A glutamate lodged among the aromatic and aliphatic side chains of a β-sheet marks this site on the DUF3284 domain-containing protein from Lactobacillales. Helices rich in methionine and phenylalanine supply much of the remaining surface. The binder is a 70-residue minibinder with four helices.

Target sequence: MKVEKKLNTSAENFYDKMMDSVIFDVRKATGKSITRKQLKNLTYVKQFSKNSSAKIVIEELVENRIYQFKTSTSRNEFVVRYEITPIDENKCQVIYNENMKSFGFMQQMNDMLLGIMLGFFRKRQFGKMLENMASAN

Starting design: DDVEDIIKSALKKVILAIEPDDSDKKIFDKIKKIFEDAGFEDNADEIAELVSVGLHRLPPDYPKYIKALL

Backbone model:
């Protein structure tokens, strides 16, 4: 899925909000307070249950421009890329790309559920969510 | 089809059930129960894992904003 959205916030503010969210997530998941320089190539785990977890790998960070990460379980992997381009001092364009892989067990249920999830997160609704995040104080 | 409609309805219930301060484990448990109640008991753990990792495509503070997906 690819989503392009113009936001009424600077590229710096959008990137800063995204990085703050990631730092908070790492603290919530691991108990560790980390800095922005520690995010490059960071790997951390989020536990869903005793038998289920996701591994997150932060693959690329370019300040105010690029955030790419991979989130995976034994069954599925998503690679997500945000590209942020300044329009002016108060506006930016965000390009969101995602790719999904399913490993070795791909059943009709997984294909159907993934197709519905991707359709449920339609471009318009995803863009609205990004606007809400960008405008939050 | 009927299965697609059931899954769409369950996903709407998931979005409505997520609270801003829910942990990943709480969200997983909510997804699992919703899909169990929808008739997917045999696959509820697998579905909850898939939906949970799929939600992590979103910014990590997504519980605050997820209702925009409705």
């Amino acid at each position: 899925m690819k989503v392009e959205k113009k936001l009424n916030t600077s590229a710096e503010n959008f990137y800063d909000k995204m990085m703050d969210s990631v730092i908070f997530d790492v603290r919530k998941a691991t108990g560790k307070s980390i800095t922005r320089k520690q995010l490059k190539n960071l790997t951390y785990v989020k536990q869903f249950s005793k038998n289920s977890s996701a591994k997150i790998v932060i693959e690329e960070l370019v300040e105010n421009r690029i955030y790419q990460f991979k989130t995976s379980t034994s069954r599925n992997e998503f690679v997500v890329r945000y590209e942020i381009t300044p329009i002016d001092e108060n506006k930016c364009q965000v390009i969101y790309n995602e790719n999904m892989k399913s490993f070795g067990f791909m059943q009709q249920m997984n294909d159907m559920l993934l197709g519905i999830m991707l359709g449920f997160f339609r471009k318009r609704q995803f863009g609205k969510m990004l606007e809400n995040m960008a405008s939050a104080n | 089809d009927d299965v697609e409609d059931i899954i769409k309805s369950a996903l709407k219930k998931v979005i409505l059930a997520i609270e801003p301060d829910d942990s990943d484990k709480k969200i997983f448990d909510k997804i699992k129960k919703i899909f169990e109640d929808a008739g997917f008991e045999d696959n509820a753990d697998e579905i909850a894992e898939l939906v949970s990792v799929g939600l992590h495509r979103l910014p990590p503070d997504y519980p605050k904003y997820i209702k925009a997906l409705l």

Every structure and every verdict on binding here comes from prediction, and none from measurement. Each variant is made from the best design so far and compared with it.

## Variant 1: F28->R

With F28->R in helix 2, the binder is predicted to bind worse. The phenylalanine rests against target F48, S49 and S52, while the arginine cannot be placed reliably. Losing the aromatic packing is a plausible cause.

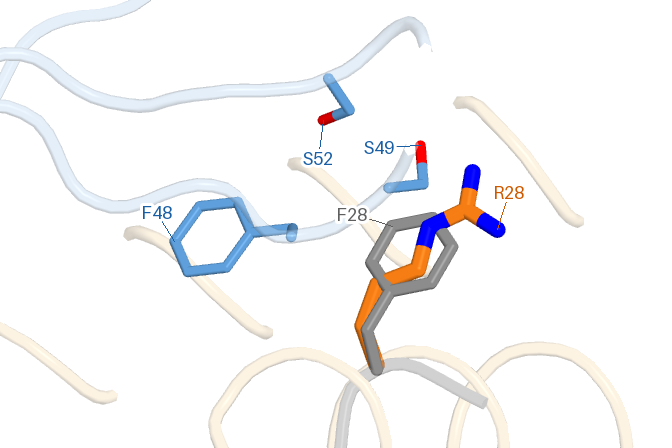
F28->R beside target F48, S49 and S52, with the old side chain gray, the new one orange and target residues blue. Dashes in these pictures mark polar contacts in a single prediction; some don't hold up in repeat predictions, and the text doesn't count them.

## Variant 2: K12->L

K12->L in helix 1 leaves predicted affinity about the same and is not kept. The lysine lies against target F120, which the leucine only grazes. This contact seems to contribute little, or else a new one between binder K8 and target I116 compensates.

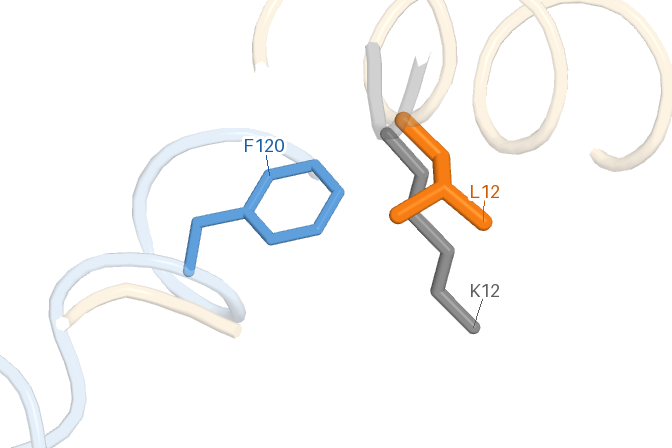
K12->L next to target F120.

## Variant 3: L55->D

Predicted binding hardly moves with L55->D in helix 3, so the starting design stays. The leucine just brushes target F121, and the aspartate makes no lasting contact with the target. The position is probably peripheral enough to accept a charge.

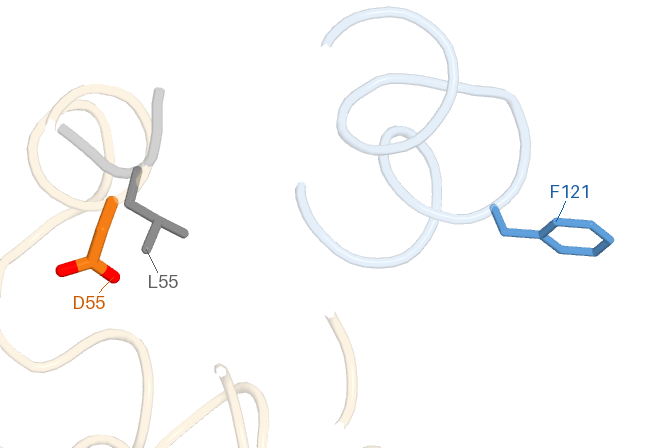
L55->D with target F121.

## Variant 4: R57->V

Predicted affinity rises with R57->V in helix 3, making this the best design so far. The arginine forms a salt bridge with the sheet's glutamate, target E98, and lies against target F78, V80 and F121. Valine gives up the bridge but keeps those hydrophobic partners, adds target Y96 and M100, and hydrogen bonds through its backbone to target Y82. In this design, compact nonpolar packing apparently makes up for the lost charge pair.

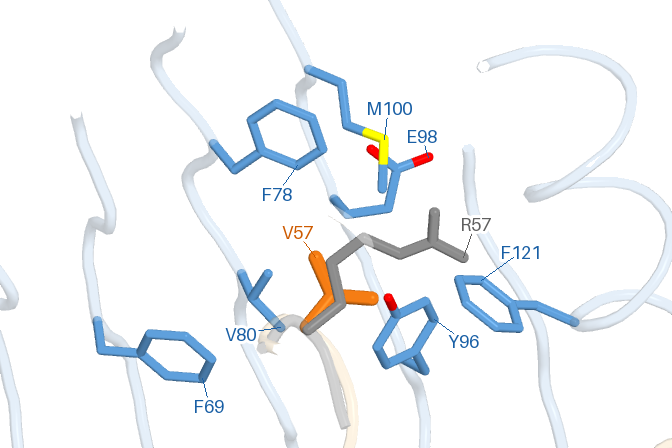
R57->V among target F78, V80, Y96, E98, M100 and F121.

## Variant 5: P60->K

P60->K, in the loop after helix 3, is predicted to bind worse. Proline sits against target S21, V22 and D25. Lysine stays on S21, adding a backbone hydrogen bond, but trades the other partners for target F24. The loop may depend on proline's rigidity and close fit against this target helix.

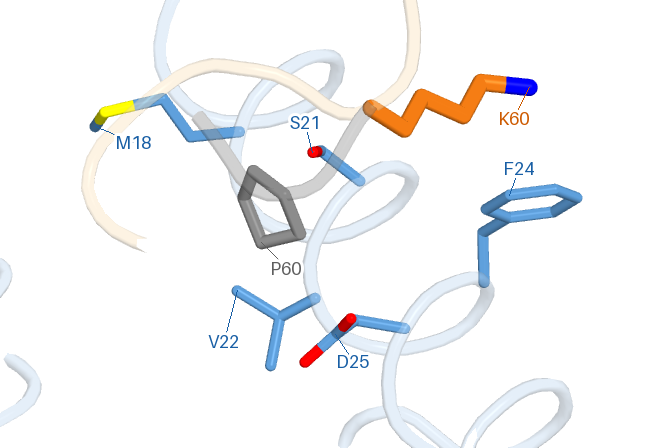
P60->K near target S21, V22, F24 and D25.

## Variant 6: F28->V

Predicted affinity falls with F28->V. Valine still touches target F48 but does not reach S49 or S52, and binder D24 also loses its contact with F48. Together with the arginine result, this suggests that the position needs a broad ring, and that hydrophobicity alone is not enough.

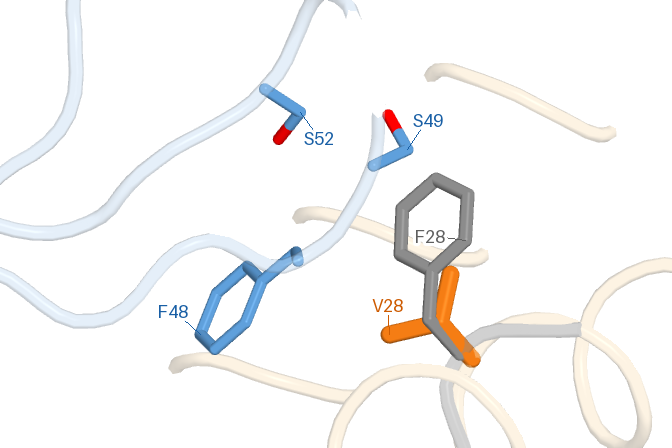
F28->V facing target F48, S49 and S52.

## Variant 7: I15->N

The helix 1 mutation I15->N lowers predicted affinity. Isoleucine presses against target F120, whereas asparagine leaves it and only skims F121. Binder K12 comes away from F120 too. A small polar amide is probably a poor cover for these aromatic rings.

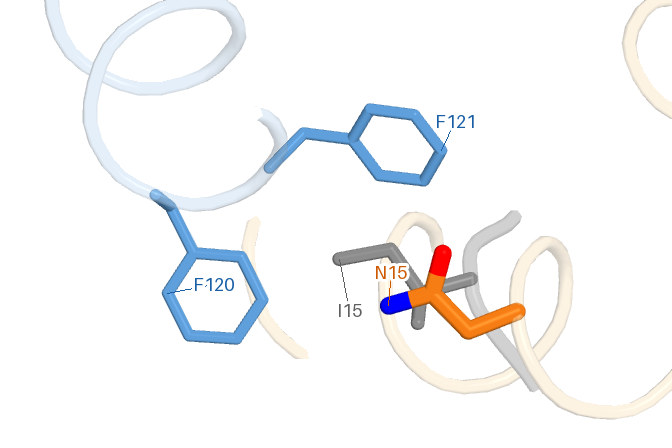
I15->N beside target F120 and F121.

## Variant 8: E49->D

The variant carrying E49->D in helix 3 is predicted to bind far worse. Glutamate hydrogen bonds to target S52, touches T73 and forms a salt bridge with R75. Aspartate, one methylene shorter, retains all of this and adds a hydrogen bond to T73. The contacts do not explain so large a drop.

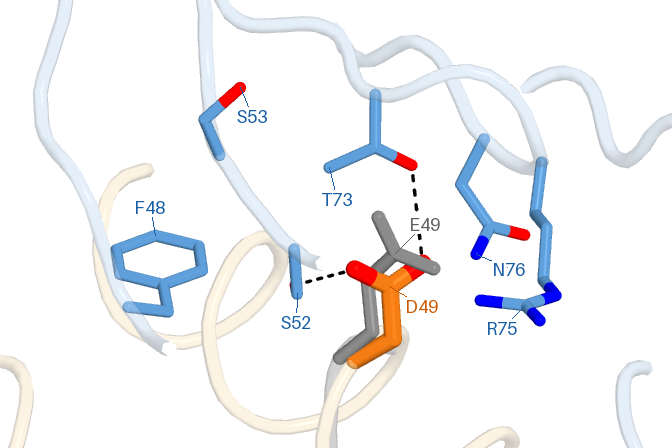
E49->D with target S52, T73, R75 and their neighbours.

## Variant 9: H56->W

H56->W in helix 3 makes little difference to predicted binding, and histidine stays. Both side chains lie against target K46 and F48. Tryptophan extends to target A54 and T71 but lacks histidine's hydrogen bond to K46, so the gain and loss may cancel.

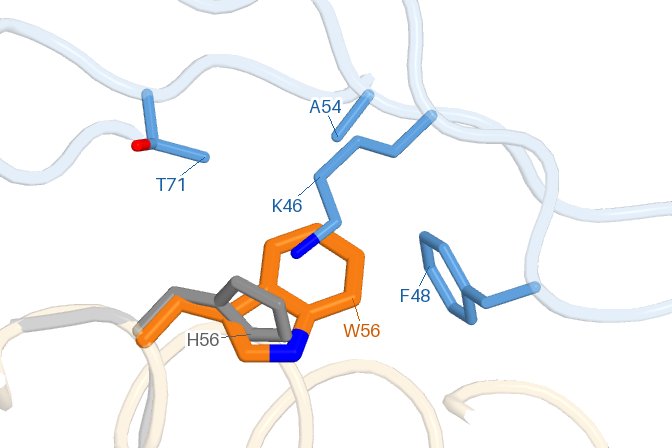
H56->W amid target K46, F48, A54 and T71.

## Variant 10: Y65->W

With Y65->W in helix 4, predicted affinity holds level, and the mutation is not carried forward. Tryptophan covers target M129, N132 and M133 as tyrosine does, and also reaches A136. Either ring seems adequate for this methionine-rich helix face.

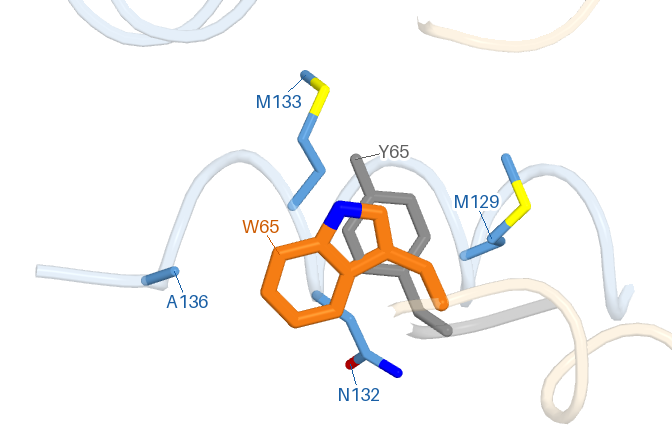
Y65->W against target M129, N132, M133 and A136.

## Variant 11: F40->L

F40->L, in the loop before helix 3, is predicted to bind about as well and is set aside. Phenylalanine leans on target M109, which leucine scarcely reaches. That contact appears to be a minor one.

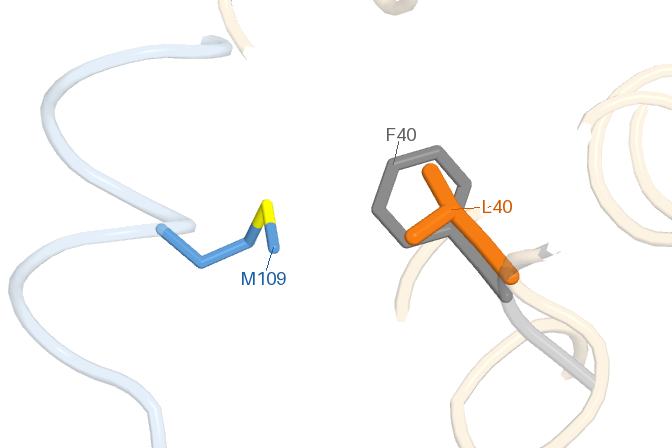
F40->L near target M109.

## Variant 12: V57->R and D61->G

Combining V57->R in helix 3 with D61->G in the following loop makes predicted affinity fall. Arginine restores the salt bridge to target E98 but lacks valine's packing against V80, M100 and F121. Glycine loses the hydrogen bonds that aspartate makes to target S21 and may loosen the loop. Either mutation, or both, could be responsible.

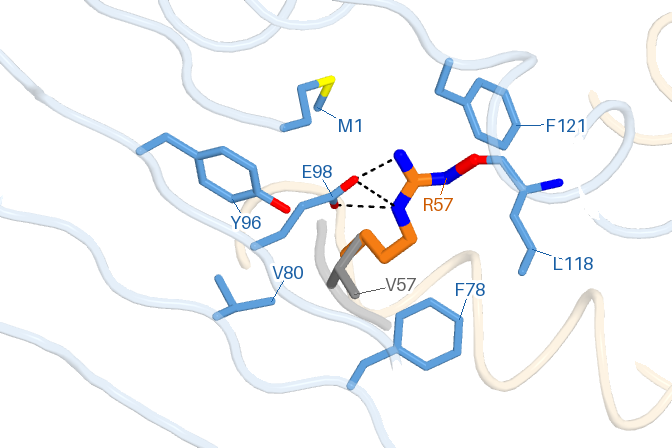
V57->R among target F78, V80, Y96, E98 and F121.

## Variant 13: P59->F

P59->F, in the loop after helix 3, is predicted to bind better and joins V57 in the best design so far. Proline touches target M18, L130 and M133. Phenylalanine keeps both methionines and exchanges L130 for S21. Flexible methionine side chains mould well around aromatic rings, which may explain the gain. Salt bridges also appear from binder D24 to target K28 and from binder E46 to target R75.

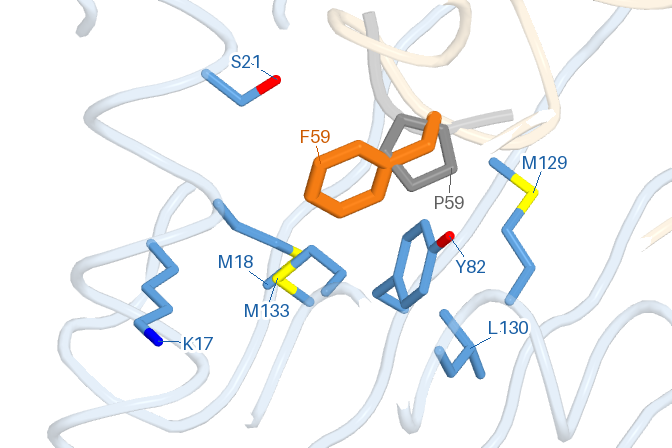
P59->F surrounded by target M18, S21, M129, L130 and M133.

## Variant 14: D24->W

Predicted affinity falls sharply with D24->W in helix 2. Aspartate, although close to the like-charged target D25, forms salt bridges with target K28 and K46. Tryptophan hydrogen bonds to D25 and lies along both lysines and F48, but cannot pair with their charges. The bridges seem to be worth much more than the added packing.

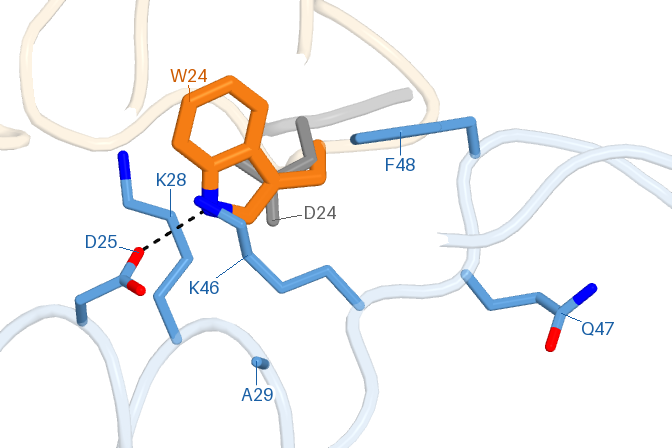
D24->W beside target D25, K28, K46 and F48.

## Variant 15: L50->Y and D61->E

Together, L50->Y in helix 3 and the loop mutation D61->E give a design predicted to bind worse. Leucine nestles against target N110, L113 and L114. Tyrosine also reaches N76, F78, M100 and M117 and hydrogen bonds to the target backbone. Glutamate at binder position 61 keeps aspartate's contacts with target S21 and F24. These contacts offer no clear reason for the loss, and neither mutation can be singled out.

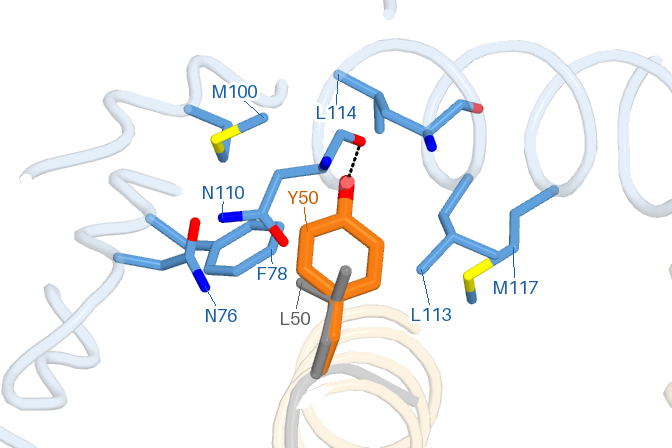
L50->Y among target N76, F78, M100, N110, L113, L114 and M117.

## Variant 16: V57->R and I66->V

Pairing V57->R with I66->V in helix 4 raises predicted affinity, and both pass into the best design so far. Arginine gives up valine's contacts with target F69 and T71, keeps F78, V80 and the backbone hydrogen bond to Y96, and regains the E98 salt bridge. Neither residue at binder position 66 makes steady contact with the target.

Arginine is on the losing side in variants 4 and 12, so the bridge alone is an unlikely explanation. Its value may depend on binder F59, or V66 may adjust the binder's own packing, but no variant separates these possibilities.

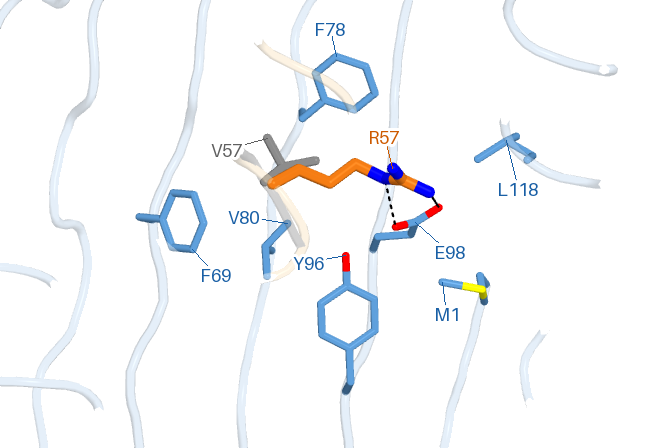
V57->R with target F69, F78, V80, Y96 and E98.

## Variant 17: Y65->M

With Y65->M, the binder is predicted to bind far worse. Tyrosine spans target M129, N132 and M133, while methionine holds only M129. Binder L58 also loses target F126, and binder A68 loses M129. Since tryptophan is tolerated here, a wide aromatic face is probably what matters.

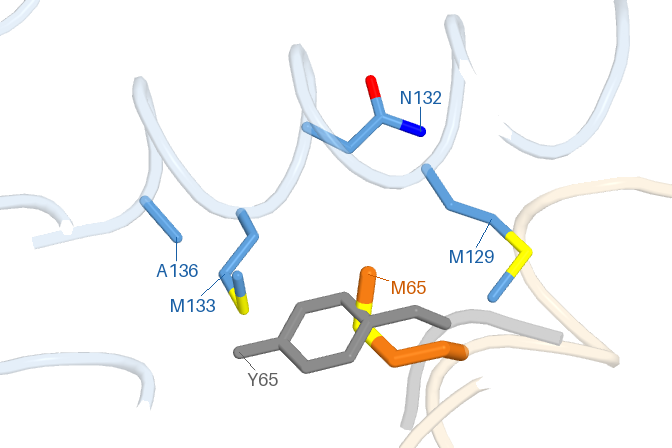
Y65->M facing target M129, N132, M133 and A136.

## Variant 18: K12->I

K12->I leaves predicted binding essentially unchanged, so lysine stays. Both side chains rest on target F120. As with leucine, a more hydrophobic residue seems to offer nothing beyond what lysine's aliphatic stem provides.

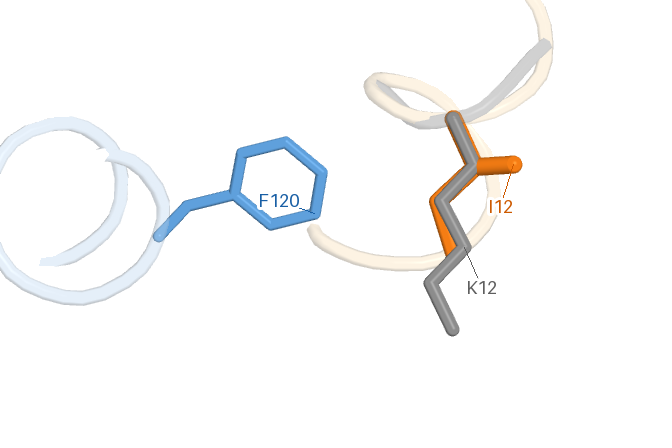
K12->I next to target F120.

## The final design

The best design overall is variant 16, which has a confidently modelled interface and is predicted to bind far better than the start. It differs from the start only by P59->F and I66->V, since position 57 returns to arginine.

Final sequence: DDVEDIIKSALKKVILAIEPDDSDKKIFDKIKKIFEDAGFEDNADEIAELVSVGLHRLFPDYPKYVKALL

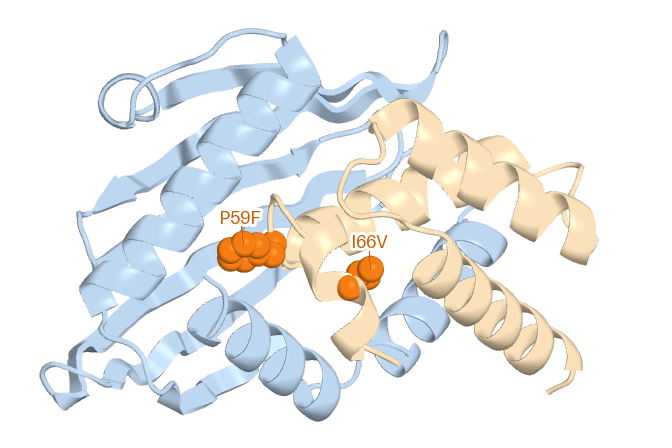
The final complex, with the target pale blue, the binder pale orange and side chains that differ from the start as orange spheres.

## What this target wants

The predictions favor a broad hydrophobic interface built around binder helix 3 and the loop after it, with aromatic rings at specific places. Binder F28 covers target F48, S49 and S52, binder F59 meets target M18 and M133, and tyrosine or tryptophan at binder position 65 spans target M129, N132 and M133. They also favor keeping binder I15 on target F120 and binder P60 against the target helix around S21.

Among charged residues, the predictions favor binder D24 between target K28 and K46, and glutamate over aspartate at binder position 49, facing target S52 and R75. Binder position 57 can take valine for nonpolar packing or arginine to reach target E98, with the preference apparently depending on the rest of the design. Binder positions 12, 40, 55 and 56 tolerate the substitutions tried, without gain.

The changes to avoid most, by predicted affinity, are replacing binder D24 with a bulky neutral residue, shortening E49 and removing the ring at position 65. Losing the ring at 28, a polar residue at 15 and lysine at 60 are also disfavored. Extra contacts alone are no reliable sign of better predicted binding.